# Designing a minibinder for gamma-D-glutamyl-L-diamino acid endopeptidase 1

A tryptophan, flanked by a threonine and an arginine, offers its broad ring to a binder on the surface of gamma-D-glutamyl-L-diamino acid endopeptidase 1 from Bacillaceae. The starting binder has 88 residues and three helices. Every structure and outcome here is a computational prediction, and none comes from an assay.

Target: MKIYARTGDSLWYYSQIFSLPLQLVFDANNSVTPTKLQTGMIVEIPCYKLDHYQLKEGDTLWGISRSFQMPLDRLILVNQSVNPIKLSVGDCILIPTRLSELHSSNNPITK

Starting binder: SKEEERLEKEAEERKKKVEGIPEKIDEEAEKLKEEGEEIDPKRVERFKKDYEKEFEEAKNIKDLEEKLFAYQRVYREYKFGPIPLKDQ

Here is the predicted structure of the unmutated complex.
């Protein structure tokens, strides 16, 4: 999953927001010198997929983030083209979902 | 300790930035109305209340490093509009 770096963010910050080990985030961005992120640089966030969600009456990004049990900033980071106060009922946003099954040949998951 | 004093000073600076968020939300809503956007005042008010709730939660965090992280997150969540991307 790809996001765009914000001014002043770090790969460490993204590891915290996405609840990932820092080394996993470093390894996914190994082709970039990650000690200082440039604004607008593409950052790879491993172990996530994006689902679509259509806003309903009364929805806010905060309420949706609580409903999906994630930090609001995680939701904001995958919806960077969206201004939260311009959203209307029927608009679509992206939901970052942790992949429930990582590739593993010796640890099958029946979920 | 000297490290704790530095972290406390940083926390106070971040707290002050977060205290200004409700007014910044109002400024953004007015700016959008002037640009011709239709803004639902109930959504603006709900968004302000959500930020104030997160601010109160952050203020109540006892661990200083965790508090600093929480203030930084709340401030980042305030930023409206897209990250500058070239012609997207």
């Amino acid at each position: 999953m790809k996001i765009y770096a914000r001014t002043g963010d770090s790969l460490w910050y993204y590891s915290q927001i996405f609840s990932l080990p820092l080394q996993l985030v470093f390894d996914a961005n190994n082709s970039v010198t990650p000690t200082k992120l440039q604004t607008g640089m593409i950052v790879e966030i491993p172990c996530y997929k994006l689902d679509h969600y259509q806003l309903k009456e009364g929805d806010t990004l905060w309420g949706i983030s609580r409903s999906f049990q994630m930090p609001l900033d995680r939701l904001i980071l995958v919806n960077q083209s969206v201004n939260p106060i311009k959203l209307s009922v029927g608009d679509c946003i992206l939901i970052p979902t942790r992949l429930s099954e990582l590739h593993s040949s010796n640890n099958p998951i029946t979920k | 300790s000297k490290e704790e004093e530095r972290l406390e000073k940083e926390a106070e600076e971040r707290k002050k930035k977060v205290e200004g968020i409700p007014e910044k939300i109002d400024e953004e809503a007015e700016k959008l109305k002037e640009e011709g956007e239709e803004i639902d005042p109930k959504r603006v008010e709900r968004f302000k209340k959500d930020y104030e709730k997160e601010f109160e939660e952050a203020k109540n965090i006892k661990d200083l490093e965790e508090k600093l992280f929480a203030y930084q997150r709340v401030y980042r969540e305030y930023k409206f509009g897209p990250i500058p991307l070239k012609d997207q």

Each candidate makes several replacements in the parent sequence, the best design so far. Residues belong to the binder unless labelled as the target's.

## L32->H + F47->A + K53->Y + E54->Y

Which direction does predicted binding move with these replacements?

Result: Downward. In the parent, L32 (helix 1) and F47 (helix 2) cover target I85, while K53 and E54 (helix 2) meet target W62, the flanked tryptophan. The candidate has no reliable pose, so its contacts are unknown. Alanine plausibly leaves a gap where the phenyl ring sat.

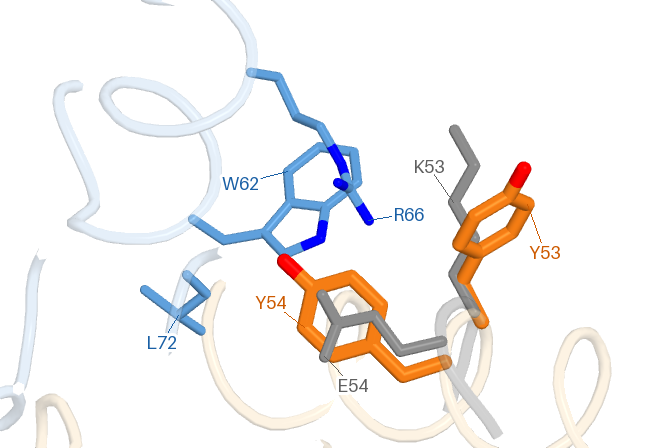
E54->Y and K53->Y are overlaid on the parent pose near target W62 and R66, with old side chains gray, new ones orange and target residues blue. Throughout, dashed lines are the polar contacts of just the one model drawn; the text counts only contacts that most of the models share.

## E28->W + Y51->M + R76->K + I83->L

Is this candidate predicted to bind less well than the parent?

Result: Yes, weaker binding is predicted, and no clear pose emerges. R76 (helix 3) forms a salt bridge with target D9 and a hydrogen bond to the target G8 backbone. Lysine keeps the charge but may not reach both. The hydrogen bond from E28 (helix 1) to target N83 is also at stake.

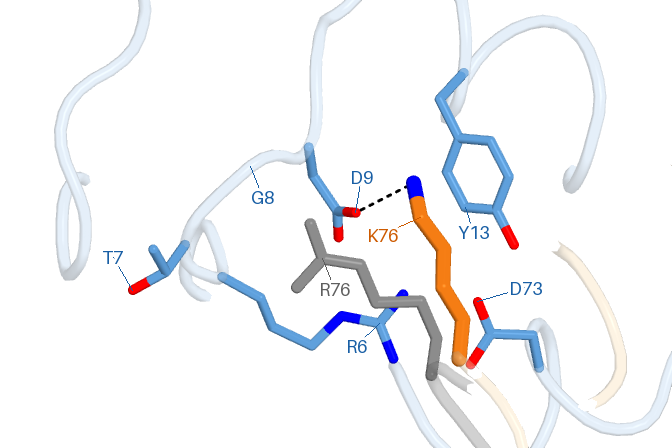
R76->K is shown near target R6, G8 and D9.

## E28->I + D50->R + E77->D + F80->I

Could these replacements weaken the predicted interaction?

Result: Yes, they likely do, and the modelled placement is uncertain. D50 (helix 2) hydrogen-bonds to target T60, a role the long, positive arginine may fill poorly. On helix 3, the shorter aspartate may miss the hydrogen bond E77 makes to the target D73 backbone.

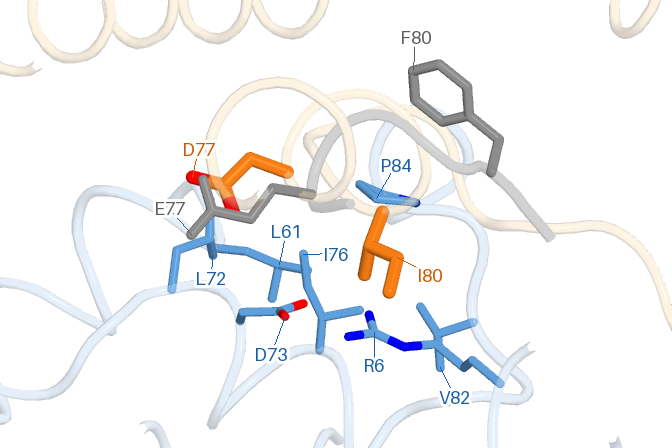
E77->D and F80->I are overlaid near target L72, D73 and P84.

## L32->D + E54->A + Q72->F + R76->N

Would ordering this candidate give me a better binder?

Result: No, a worse one is predicted, with no dependable pose. Alanine cannot keep E54's hydrogen bond to target W62, asparagine cannot form a salt bridge with target D9, and aspartate would put a charge beside nonpolar target I85. Any of these could contribute.

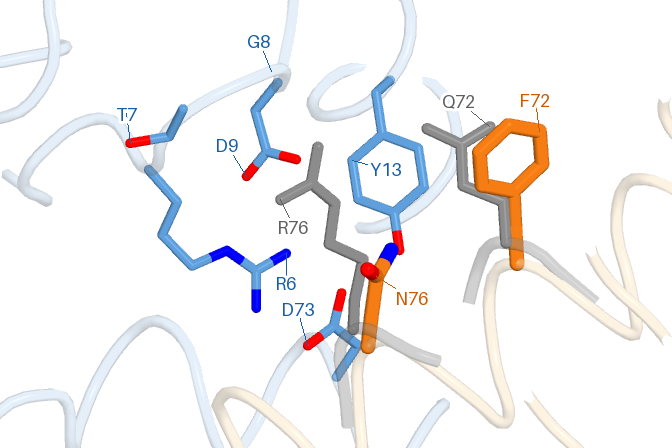
R76->N and Q72->F are overlaid near target D9 and Y13.

## E57->I + F69->V + Q72->Y

Would you expect this candidate to be a stronger or weaker binder?

Result: Weaker, by prediction, and its position is unresolved. E57 (helix 2) pairs with target R66, which isoleucine cannot do. F69 (helix 3) rests against target W12, Y13 and Q16, a surface valine is probably too small to cover.

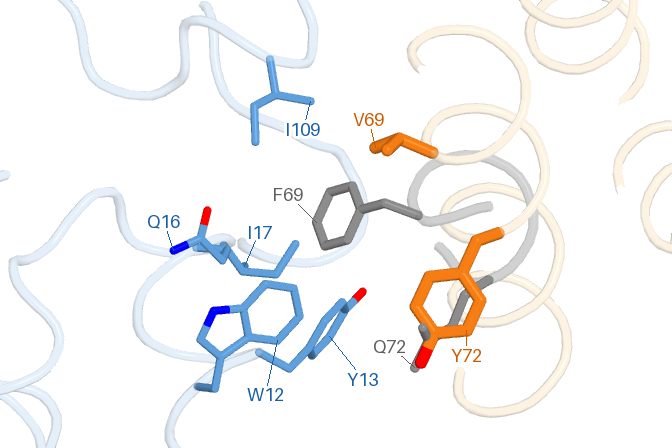
F69->V and Q72->Y are shown near target W12, Y13 and Q16.

## E77->Y + G81->L + I83->D

Which way does modelled binding move with these helix 3 replacements?

Result: Downward, without a settled pose. E77 fits against target L72, D73 and I76, and G81 grazes target Q80 and V82. Bulkier side chains may crowd both spots, while aspartate gives up I83's nonpolar contact with target Q80.

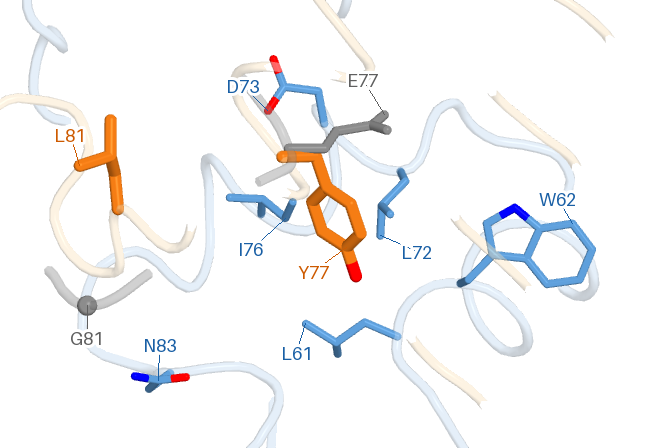
E77->Y and G81->L are overlaid near target L72, D73 and I76.

## E37->Y + Q72->M + G81->K + Q88->W

Would one expect poorer binding than the parent's?

Result: Yes, poorer binding is expected, and the pose is in doubt. Tyrosine removes the charge that pairs loop residue E37 with target K86. Q72 and Q88 have no steady target contacts in the parent, so contacts reveal little about their part.

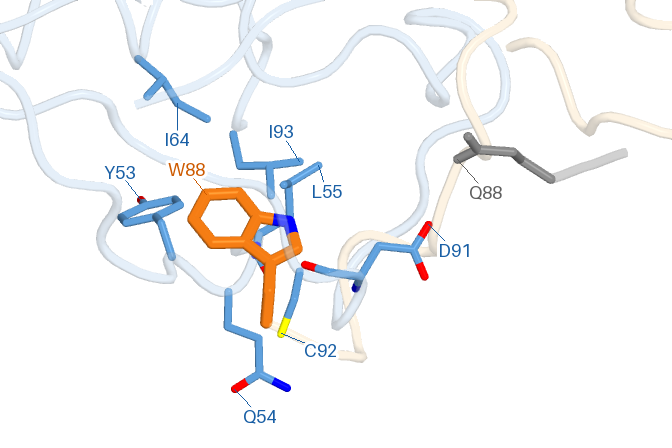
Q88->W is overlaid near target Y53, Q54 and L55.

## I39->F + R43->K + F80->Y + I83->L

Could these chemically conservative replacements weaken the computed interaction?

Result: Yes, they likely weaken it; the model finds no convincing pose. R43 (helix 2) hydrogen-bonds to the backbone of target D59 and L87, a span that probably suits arginine's forked tip better than lysine's single amine. The other replacements could also matter.

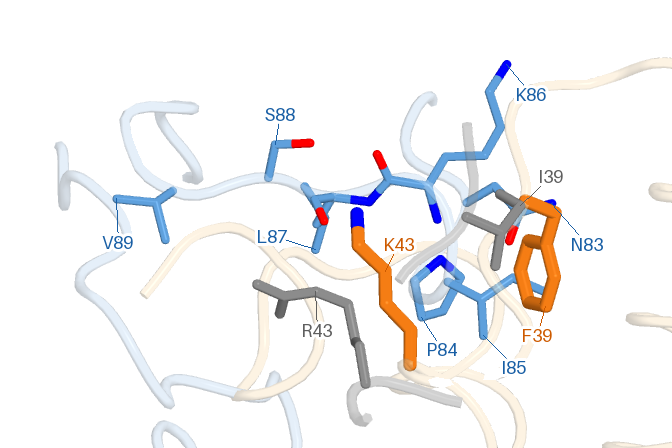
R43->K and I39->F are overlaid near target I85, K86 and L87.

## L32->Y + D50->E + I83->T + L85->K

Would ordering this sequence give me a better binder than I have now?

Result: No, it is predicted to be worse, with no secure placement. Tyrosine may fit poorly where L32 meets target I85 and K86, and threonine offers target Q80 less nonpolar surface. Glutamate keeps D50's charge, and its own effect cannot be separated here.

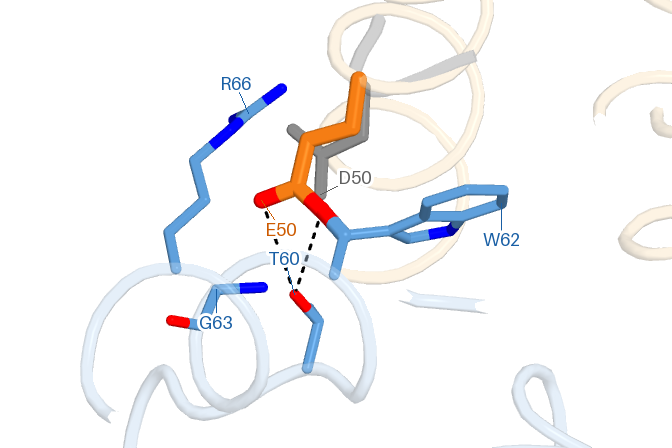
D50->E is shown near target T60 and W62.

## F47->Y + D50->E + K53->I

Would you call this helix 2 variant stronger or weaker?

Result: Much stronger, by prediction, and it becomes the parent sequence. Y47 still covers target P84 and I85. E50 keeps the hydrogen bond to target T60 and the contact with target W62, and now also packs against that threonine. I53 puts a nonpolar side chain on the tryptophan ring. R43 no longer rests on target L87.

Closer packing around target T60 and W62 may explain the gain, but no replacement earns the credit alone. D50->E also appears in the preceding, weaker candidate, so its company matters.

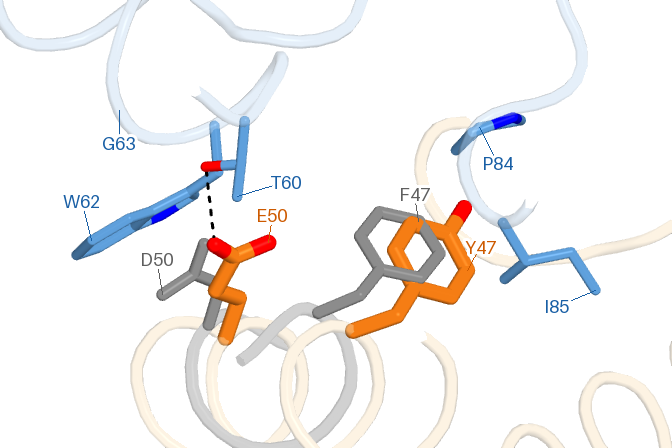
D50->E and F47->Y are shown near target T60, W62, P84 and I85.

## E54->Q + Q72->M + R76->Y + P84->A

Which direction does predicted binding move from the new parent?

Result: Sharply downward, with no reliable pose. In this parent, Q72 (helix 3) and R76 both touch target Y13. Tyrosine forfeits R76's salt bridge to target D9, and glutamine may accept a hydrogen bond from target W62 less well than E54.

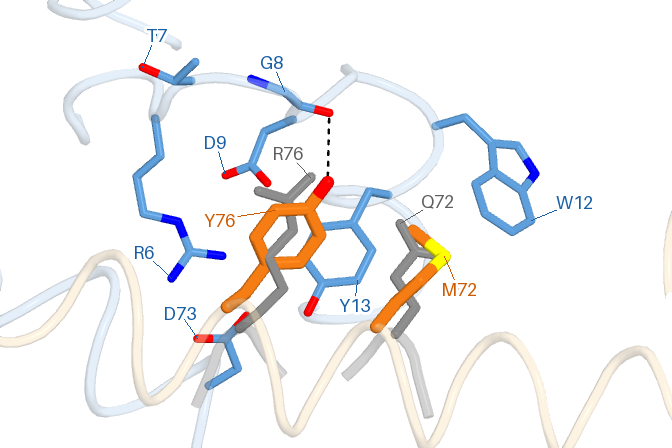
R76->Y and Q72->M are shown near target D9 and Y13.

## L32->I + R76->A + E77->Y

Is weaker binding predicted for this candidate?

Result: Yes, far weaker binding is predicted, and the pose is unclear. Alanine strips away R76's charge and reach. Tyrosine probably cannot reproduce E77's hydrogen bonds, now to the backbone of both target L72 and D73.

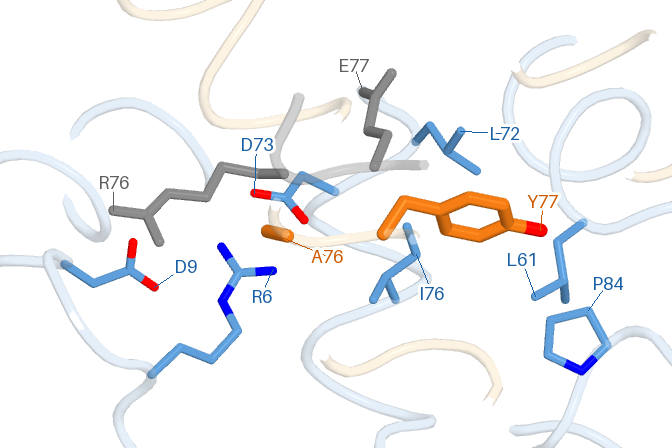
E77->Y and R76->A are shown near target D9, L72 and D73.

## E28->V + I39->V + E77->D

Could these smaller side chains weaken the modelled interaction?

Result: Yes, likely by a wide margin, and no firm pose is found. Valine cannot keep E28's hydrogen bond to target N83, while loop residue I39 only brushes target K86. E77->D again preserves charge in a weaker candidate, suggesting that length matters there.

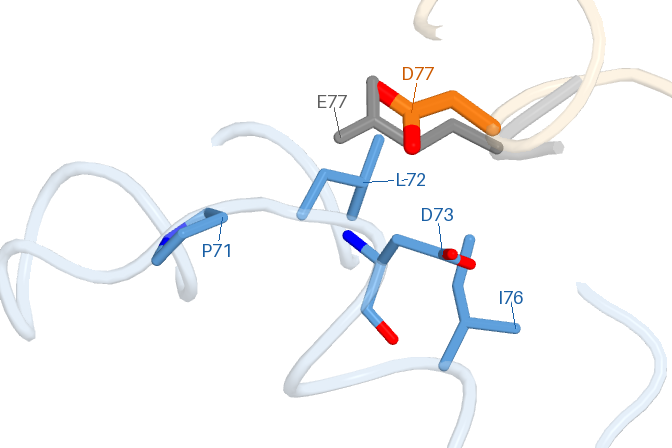
E77->D is shown near target L72, D73 and I76.

## I21->L + L32->K + R43->V + G81->A

Would ordering this candidate improve on my present binder?

Result: No, a much worse binder is predicted, its placement uncertain. R43 now hydrogen-bonds to the target P84 backbone, which valine's side chain cannot do. Lysine at 32 may be repelled by target K86. I21 and G81 have no steady target contacts here.

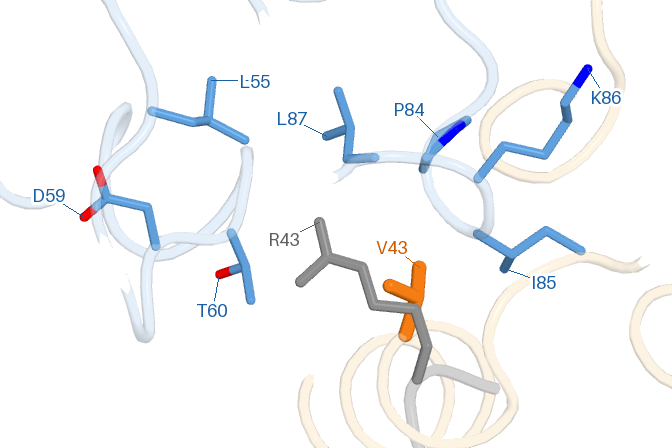
R43->V is overlaid near target P84, I85 and L87.

## Y47->E + E50->M + R73->V + R76->L

Would you call this candidate stronger or weaker?

Result: Far weaker in the prediction, with no trustworthy pose. Glutamate would bring charge to nonpolar target P84 and I85. Methionine and leucine are poor polar partners for target T60 and D9, and valine may fall short of target I17, which R73 (helix 3) touches.

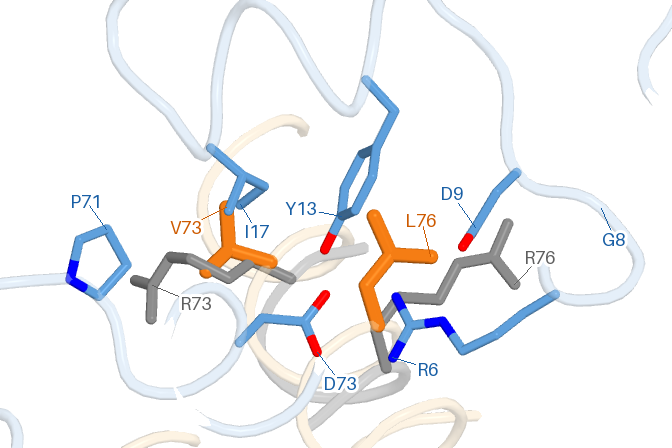
R76->L and R73->V are overlaid near target D9, Y13 and I17.

## E28->N + A29->L + E50->P

Which way does computed binding move here?

Result: Steeply downward, leaving the pose undefined. Proline removes E50's hydrogen bond to target T60 and may kink helix 2. On helix 1, leucine may be too large where A29 skims target I85.

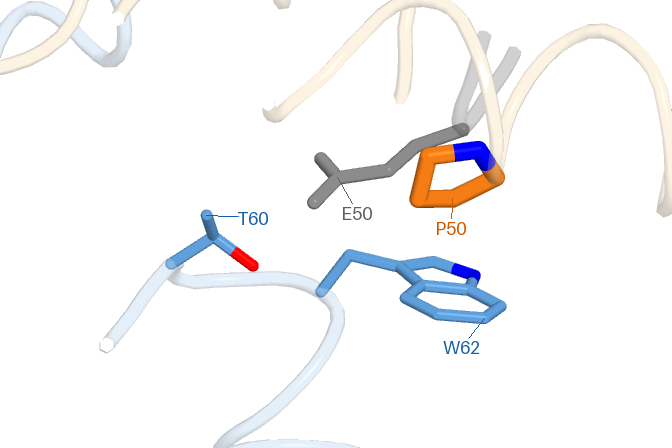
E50->P is overlaid near target T60 and W62.

## E28->M + P82->I + P84->L + L85->M

Is this candidate predicted to bind less well than the parent?

Result: No; far better binding is predicted, and it becomes the parent sequence. The pose shifts. At the end of helix 3, L84 lies against target Q80, whereas proline only grazed target T7. M85 covers target P84 and I85 and hydrogen-bonds through its backbone to target N83; leucine had no steady contact.

Neither M28 nor I82 steadily touches the target, so E28's hydrogen bond is dispensable in this setting. E37's packing on target K86 and R76's bond to the target G8 backbone also go. Removing two prolines may let the helix end settle onto the target, though no replacement is tested alone.

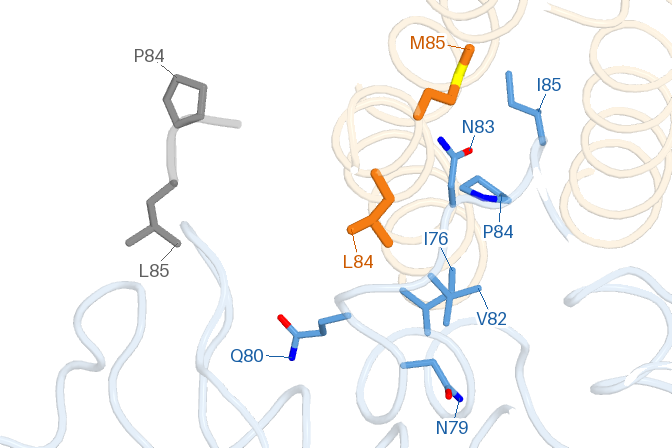
P84->L and L85->M are shown near target Q80, N83, P84 and I85, with the old binder laid onto the new pose.

## E50->Q + Q72->R + R73->K

Could these replacements weaken the predicted interaction?

Result: Yes, they likely weaken it greatly, and no credible pose remains. Glutamine matches E50's length but may hydrogen-bond less strongly to target T60. The other two could disturb packing on target Y13 and I17.

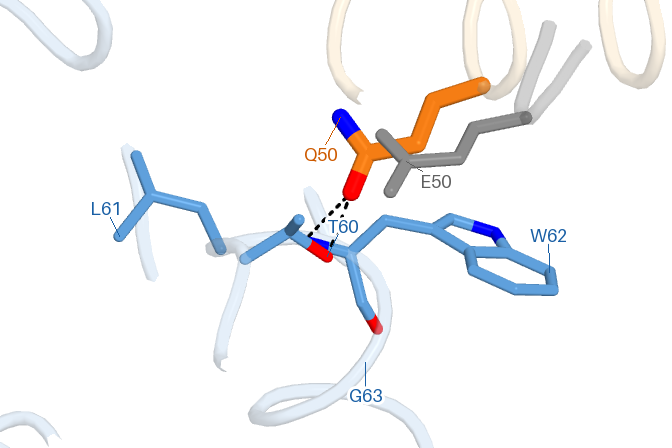
E50->Q is shown near target T60 and W62.

## The resulting design

The best design combines F47->Y + D50->E + K53->I with E28->M + P82->I + P84->L + L85->M. It is predicted to bind far better than the start, with a confidently modelled interface.

Final binder: SKEEERLEKEAEERKKKVEGIPEKIDEMAEKLKEEGEEIDPKRVERYKKEYEIEFEEAKNIKDLEEKLFAYQRVYREYKFGIILMKDQ

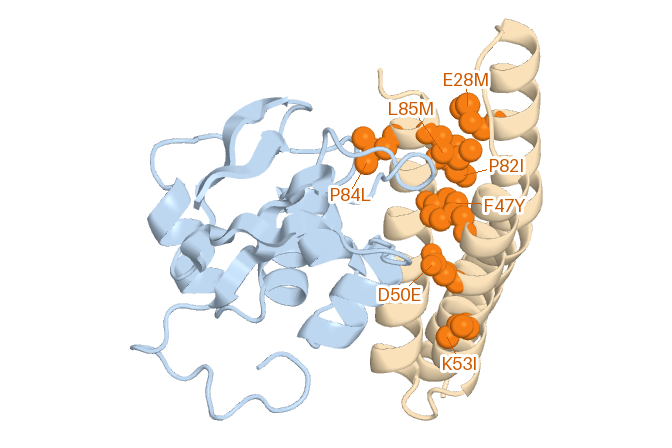
The final complex shows the target in pale blue, the binder in pale orange and side chains that differ from the start as orange spheres.

## What this target wants

Because replacements come in groups, preferences at single positions are inferences. On helix 2, the predictions favor glutamates at 50 and 54 to hydrogen-bond with target T60 and W62, nonpolar I53 against that tryptophan, and E57 opposite target R66. They favor covering target P84 and I85 with aromatic Y47 and flexible, nonpolar M85. Nearby, R43 reaches the target backbone and E37 pairs with target K86.

On helix 3, they favor aromatic F69 against target W12 and Y13, R76 for target D9, full-length E77 for the target D73 backbone, and nonpolar L84 against target Q80.

They argue against a small or charged side chain at 47, an uncharged or positive one at 50, and replacing R43, E54, R76 or E77. Even substitutes of the same charge at 43, 76 and 77 appear only in candidates predicted to bind more weakly.